# Designing a minibinder against MoaC

Target, bacterial cyclic pyranopterin monophosphate synthase MoaC: MGMVDVTEKPVMRRQAIASGKIVLAPATISEIRAGRIKKGDPLQVAEIAAMNSAKQTHLLIPHCHQITLDTVKVSFSVEKNFIKARCHVRCQARTGVEMEALVGVSLALNTIWDMVKYLEKDENGQYPGTKMTEIQVEMKEKIAGPASVGKERES

Starting minibinder, 69 residues: GISPSERVLRVLRGRRREAREGTIEPESREAARRLLDFMVEEAREHGADEEDRANIAEMAEIVAEIEAS

Structure prediction before any mutation:
């Protein structure tokens, strides 16, 4: 039931990229591109949500270790009927950061959904054409730390 | 799947219901005309079959009702 014990693991440079898509009506995409979303720019708000949520992953996913993140970068590709979000996380840590990247991208997409749902919701209060899809880890990597530090002395 | 025109029609039917109930949000009301205009322009640029034209005609009636409410 418990977390993996990482006490003996070295600190290494870690990074991960996750991505995902939110499928939206082309009319909704048009409103986003035109800056006509009343509550503000959904992509800017989603970027903030991704940064905040990535840093709080350990609070959301019980087995994830608390990791100090060095950077969270978020980007978006706006297509005719979907927006693709990417979340790139870098840190120095004892475990990987793919979950932090996945959480970030997921909350970015949730945020976009919430801000544009008034353009997507049908007469029954449902979202028949709206979905988040292709949420995936594109890359994860660990790189050994700096070359060993000389500590020996000859006197 | 539903067609793009049917998807927007269903959204506008939802906004009509809200307008009739007095619960429509201002941003929803303001967007209704723009959603219709988008579909009209898409039909002009890319063509529209009989279903698309019927759906757009109903959208226009809905938007007129929302604006009058």
């Amino acid at each position: 039931m418990g977390m993996v014990d990482v006490t003996e693991k070295p600190v290494m440079r870690r990074q991960a990229i996750a991505s995902g898509k939110i499928v939206l009506a082309p009319a909704t995409i048009s409103e986003i591109r035109a800056g006509r979303i009343k509550k503000g720019d959904p992509l800017q708000v989603a970027e903030i949500a991704a940064m905040n949520s990535a840093k709080q992953t350990h609070l959301l996913i019980p087995h994830c270790h608390q990791i100090t993140l060095d950077t969270v970068k978020v980007s978006f590709s706006v297509e005719k009927n979907f927006i693709k979000a990417r979340c790139h996380v870098r840190c120095q840590a004892r475990t990987g950061v793919e979950m932090e990247a996945l959480v970030g991208v997921s909350l970015a997409l949730n945020t976009i959904w919430d801000m544009v749902k008034y353009l997507e919701k049908d007469e029954n209060g449902q979202y028949p054409g709206t979905k988040m899809t292709e949420i995936q880890v594109e890359m994860k990597e660990k790189i050994a730390g700096p070359a060993s530090v000389g500590k020996e002395r000859e006197s | 799947g539903i067609s793009p025109s049917e998807r927007v029609l269903r959204v506008l039917r939802g906004r009509r219901r809200e307008a009739r109930e007095g619960t429509i949000e201002p941003e929803s009301r303001e967007a209704a005309r723009r959603l219709l205009d988008f579909m009209v322009e898409e039909a002009r640029e890319h063509g529209a079959d009989e279903e698309d034209r019927a759906n757009i005609a109903e959208m226009a009636e809905i938007v007129a009702e929302i604006e009058a409410s």

The site on MoaC includes a helical patch from P26 to E31, the nearby basic residues R36 and K38, and a stretch from K117 to G129 that passes from helix into loop. The binder faces it with helices 1 and 2. All structures and changes in binding described here are computational predictions, not measurements. Every replacement is in the binder, and each mutant is compared with the best design so far, initially the starting sequence.

## Contacts on both helices

R34D, in helix 2, is strongly disfavored by the calculation. The arginine lies against target E31 and R36, forming a salt bridge with the glutamate despite the positive charge nearby. Aspartate reverses the arrangement, pairing with R36 while facing the like charge of E31. The bridge from binder E42 to target K80 also disappears. One ion pair is apparently no substitute for another here.

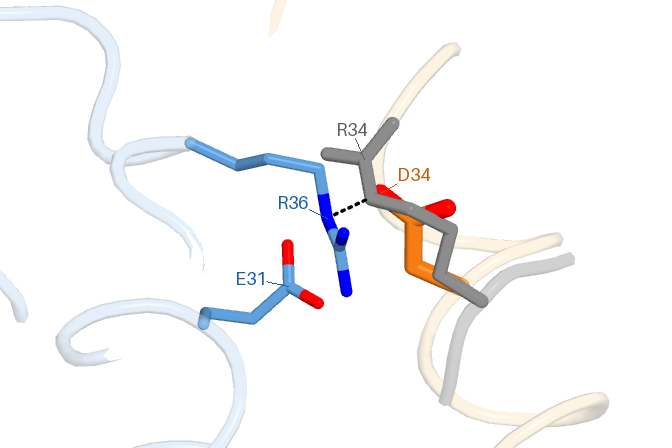
R34D beside target E31 and R36, with the old side chain gray, the new one orange and target residues blue. Throughout, dashed lines are the polar contacts of just the one model drawn; only those that persist from model to model count as bonds in the text.

R10Q, in helix 1, is predicted to diminish binding. Glutamine keeps the backbone-to-backbone hydrogen bond with target E123 but no longer rests against that residue, and binder E42 again loses target K80. The long, positive arginine probably suits this acidic loop better.

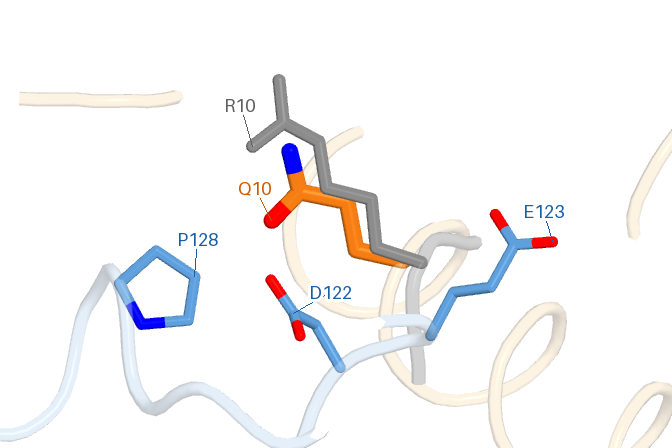
R10Q with target D122, E123 and P128.

With F38L, predicted affinity decreases sharply. The phenylalanine in helix 2 covers target P26, A27 and S30, whereas the mutant cannot be placed reliably on the target. Leucine is also hydrophobic, so the patch may need the broad face of a ring.

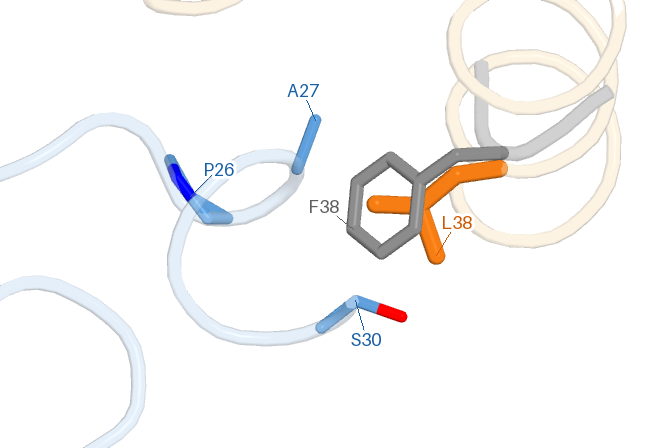
F38L with target P26, A27 and S30.

## Helix 1 along the target's helix and loop

V11K is a much poorer predicted binder. Valine nestles against target L119 and E120, and with lysine the model finds no dependable binding mode. A long, charged side chain is probably hard to fit into this close contact.

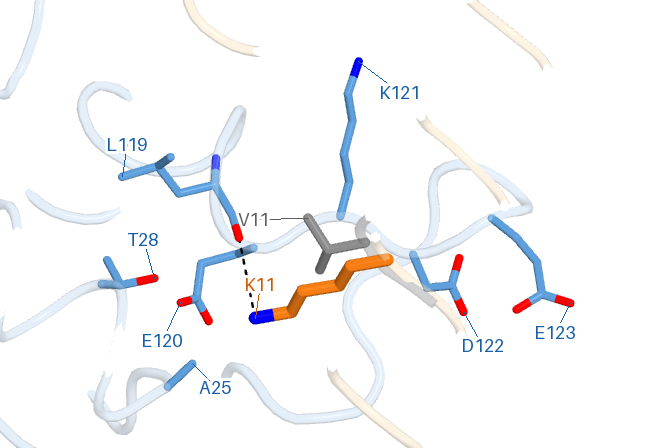
V11K amid target A25, T28 and L119 through E123.

E18A is expected to reduce affinity greatly. The glutamate only grazes target K121, yet the mutant's placement becomes uncertain. Lost electrostatic attraction may contribute, but so slight a contact does not explain the size of the effect.

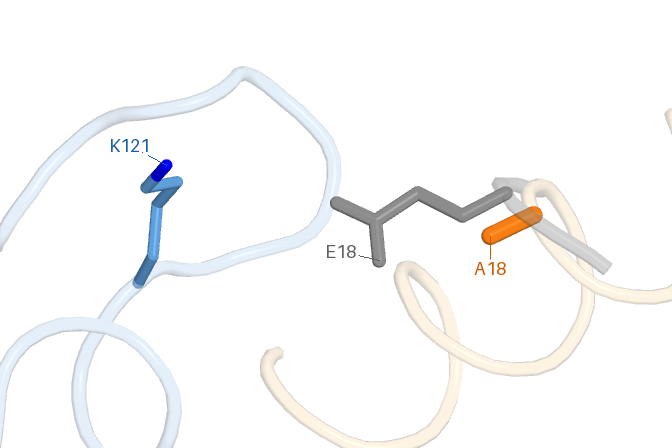
E18A near target K121.

Predicted affinity also falls steeply with R17V. Both residues make only marginal contact with target E123, although binder L35 loses its contact with target L119 in the mutant. The cause may be indirect, since valine removes a positive charge and is less suited to a helix.

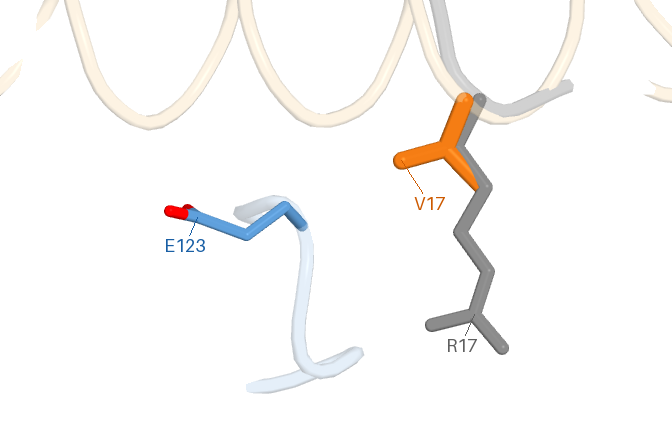
R17V near target E123.

The calculation strongly disfavors V11E. As with lysine, valine's contact with target L119 and E120 gives way to an unreliable placement. Since both charges fare badly, this position seems to call for a compact, nonpolar side chain.

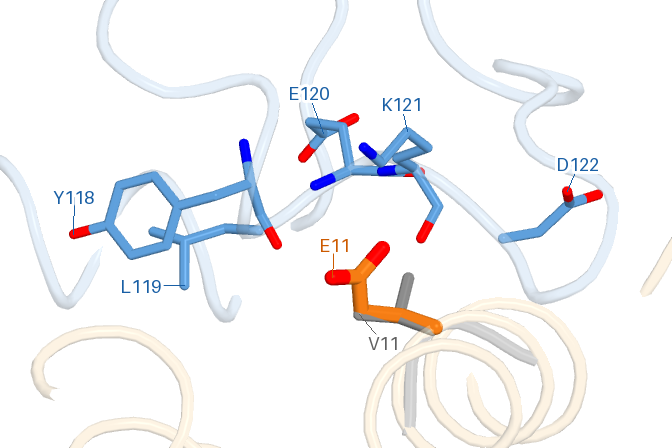
V11E, overlaid on the earlier design's pose, with target Y118 through D122.

R15D is a poorer predicted binder. Arginine donates a hydrogen bond to the backbone of target K121, although it sits near that lysine's positive charge. Aspartate makes no lasting contact with the target, and its negative charge may be unwelcome near target D122.

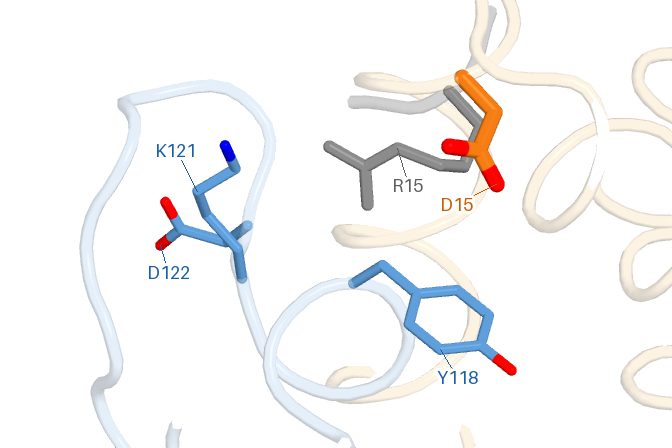
R15D with target Y118, K121 and D122.

## Across the two-helix face

E30D leaves predicted affinity essentially unchanged. Neither acid at this helix 2 position engages the target consistently, which probably explains the tolerance. Binder I2 gains a contact with target P128, but with no clear benefit, and the replacement is not kept.

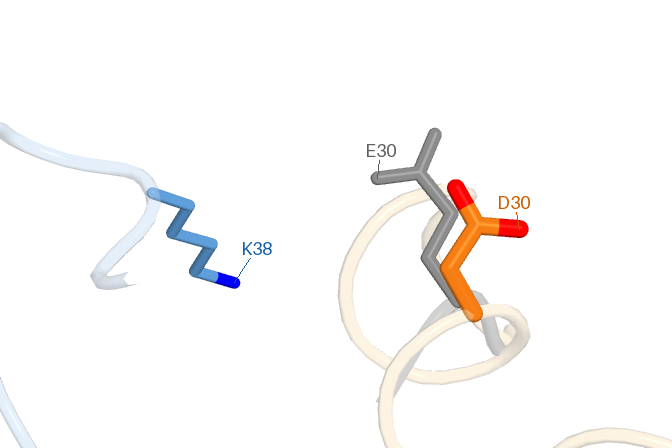
E30D with target K38.

R13T is predicted to diminish binding severely. The helix 1 arginine lies along target E123 and forms a salt bridge with it. Threonine has neither the reach nor the charge to do the same, a plausible reason why the mutant has no well-defined position on the target.

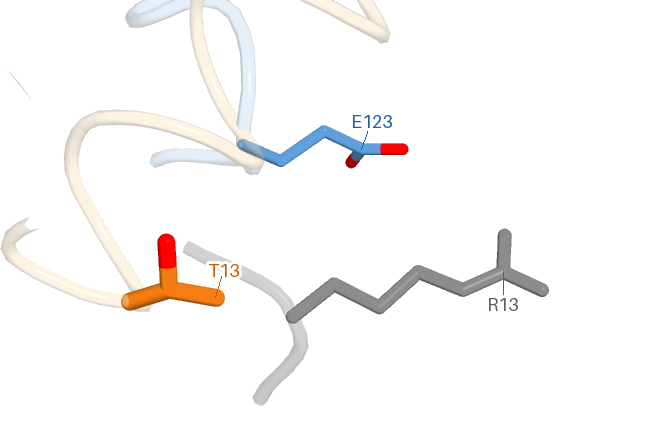
R13T, overlaid on the earlier design's pose, with target E123.

The helix 2 mutant R34V/L35T/E42K is heavily disfavored by the calculation. It replaces the side chains that pair with target E31, rest on target L119 and pair with target K80, respectively, and no trustworthy complex emerges. The loss cannot be assigned to any single replacement.

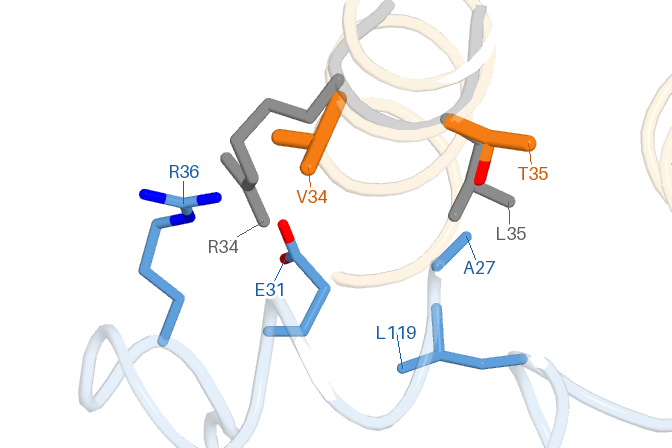
R34V and L35T, overlaid on the earlier design's pose, with target A27, E31, R36 and L119.

R7H, early in helix 1, is expected to reduce affinity substantially. Arginine touches target L24, A25 and G129, forms a salt bridge with E120 and hydrogen-bonds to the G129 backbone. Histidine touches the same residues but instead hydrogen-bonds to E120 and the A25 backbone. Binder I2 and P4 gain contacts, while binder R10 loses its backbone bond to target E123 and binder L35 leaves target L119. The ring may be accommodated at the expense of the rest of the interface.

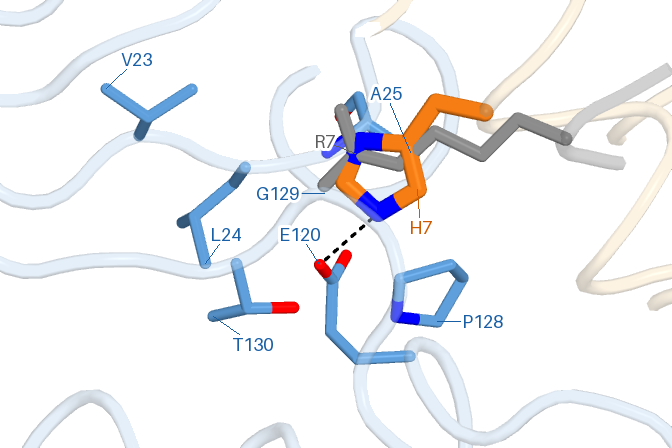
R7H among target V23 through A25, E120 and P128 through T130.

R7Q/S28D/F38Y is predicted to boost binding and becomes the best design so far. Q7 touches target A25 and trades the salt bridge with target E120 for a hydrogen bond. In helix 2, S28 only brushes target Y118, whereas D28 forms a salt bridge with target K38. Y38 preserves the aromatic cover over target P26, A27 and S30.

Elsewhere, binder I2, P4 and R10 gain contacts with target P128, P26 and D122, respectively, and binder R15 loses its bond to the target K121 backbone. The new ion pair is a plausible benefit, but the separate contributions of the replacements are unknown. All three are carried forward.

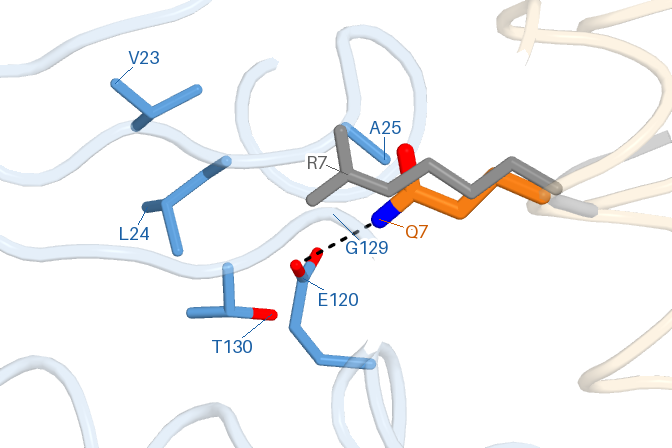
R7Q with target V23 through A25, E120, G129 and T130.

On this background, R34T is a far poorer predicted binder. Threonine touches target E31 and L119 but cannot keep arginine's salt bridge to E31. The binder shifts, with V11 and R15 gaining contacts along the target's D122–E123 loop while I2, P4 and Q7 lose contacts. Together with R34D, this suggests that arginine's reach and charge help hold the binder in position.

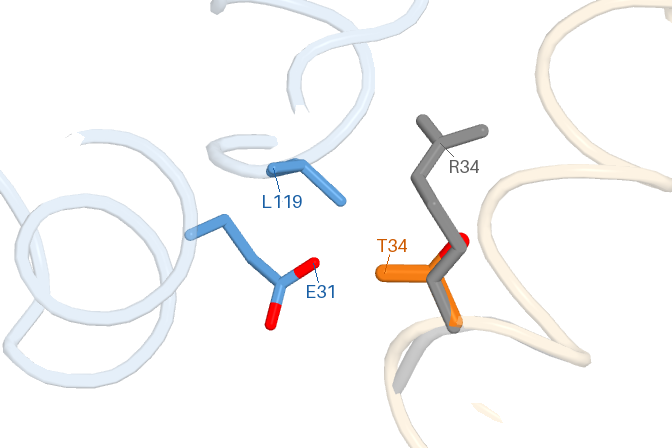
R34T with target E31 and L119, the earlier binder overlaid on the new pose.

## Helix 1 near target Y118

Predicted affinity increases with R15F, which is kept. In the best design so far, R15 hydrogen-bonds to the backbone of target Y118, whereas phenylalanine only skims that residue. These contacts do not explain the gain. Read alongside R15D, the result suggests that the hydrogen bond is dispensable and that a neutral side chain suits the position better than an acid.

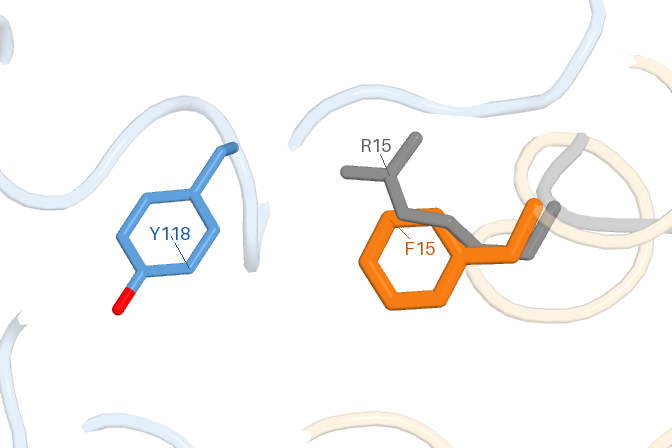
R15F beside target Y118.

G14R, added next, is expected to enhance affinity and is also retained. Glycine has minimal contact with target E123. Arginine extends along target K121, D122 and E123 and hydrogen-bonds to the backbone of Y118 and K121. It probably fills vacant space while bringing positive charge to an acidic loop, and replacing glycine may also steady the helix.

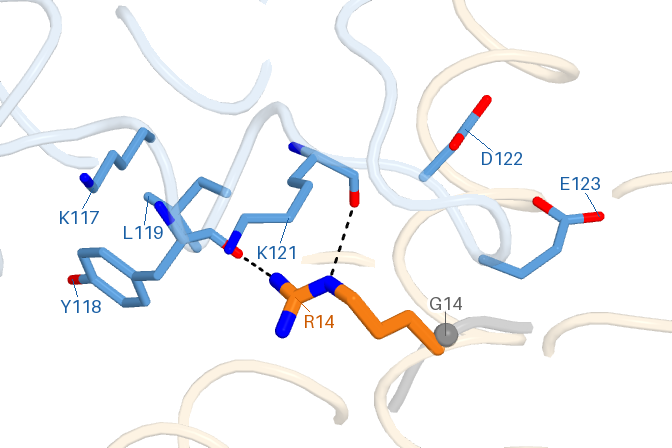
G14R with target K117 through L119 and K121 through E123.

## The interface as a whole

The best design overall carries R7Q/G14R/R15F/S28D/F38Y. It has a confidently modelled interface and is a far better predicted binder than the starting design.

Final sequence: GISPSEQVLRVLRRFRREAREGTIEPEDREAARRLLDYMVEEAREHGADEEDRANIAEMAEIVAEIEAS

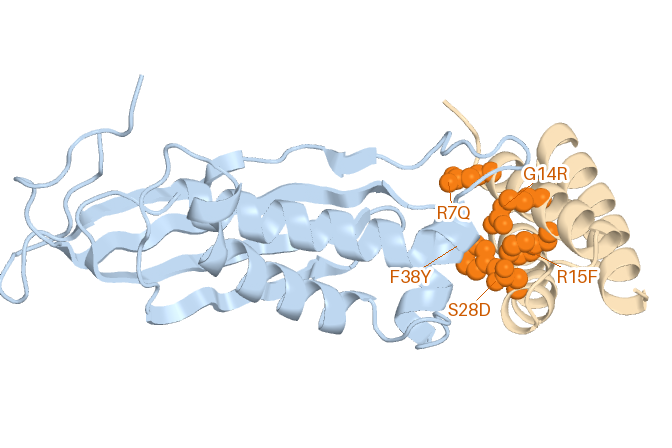
The final complex, with the target pale blue, the binder pale orange and side chains that differ from the start as orange spheres.

On helix 1, the predictions favor arginines at binder positions 10, 13, 14 and 17, which line the target's K121–E123 loop through salt bridges and backbone hydrogen bonds. They favor compact, nonpolar V11 against target L119 and E120, phenylalanine at position 15, and keeping E18. Glutamine at position 7 is compatible with target A25 and E120, although it is tested only in combination.

On helix 2, they favor an aromatic ring at position 38 over target P26, A27 and S30, and arginine at position 34 beside target E31. In the final model, binder L35 rests on target L119, binder E25 and D28 pair with target K38, and binder E42 pairs with target K80, though no single replacement tests these contacts.

The calculations argue against either charge at position 11, histidine at 7, aspartate at 15, leucine at 38, and shorter side chains in place of the arginines at 10, 13, 17 and 34.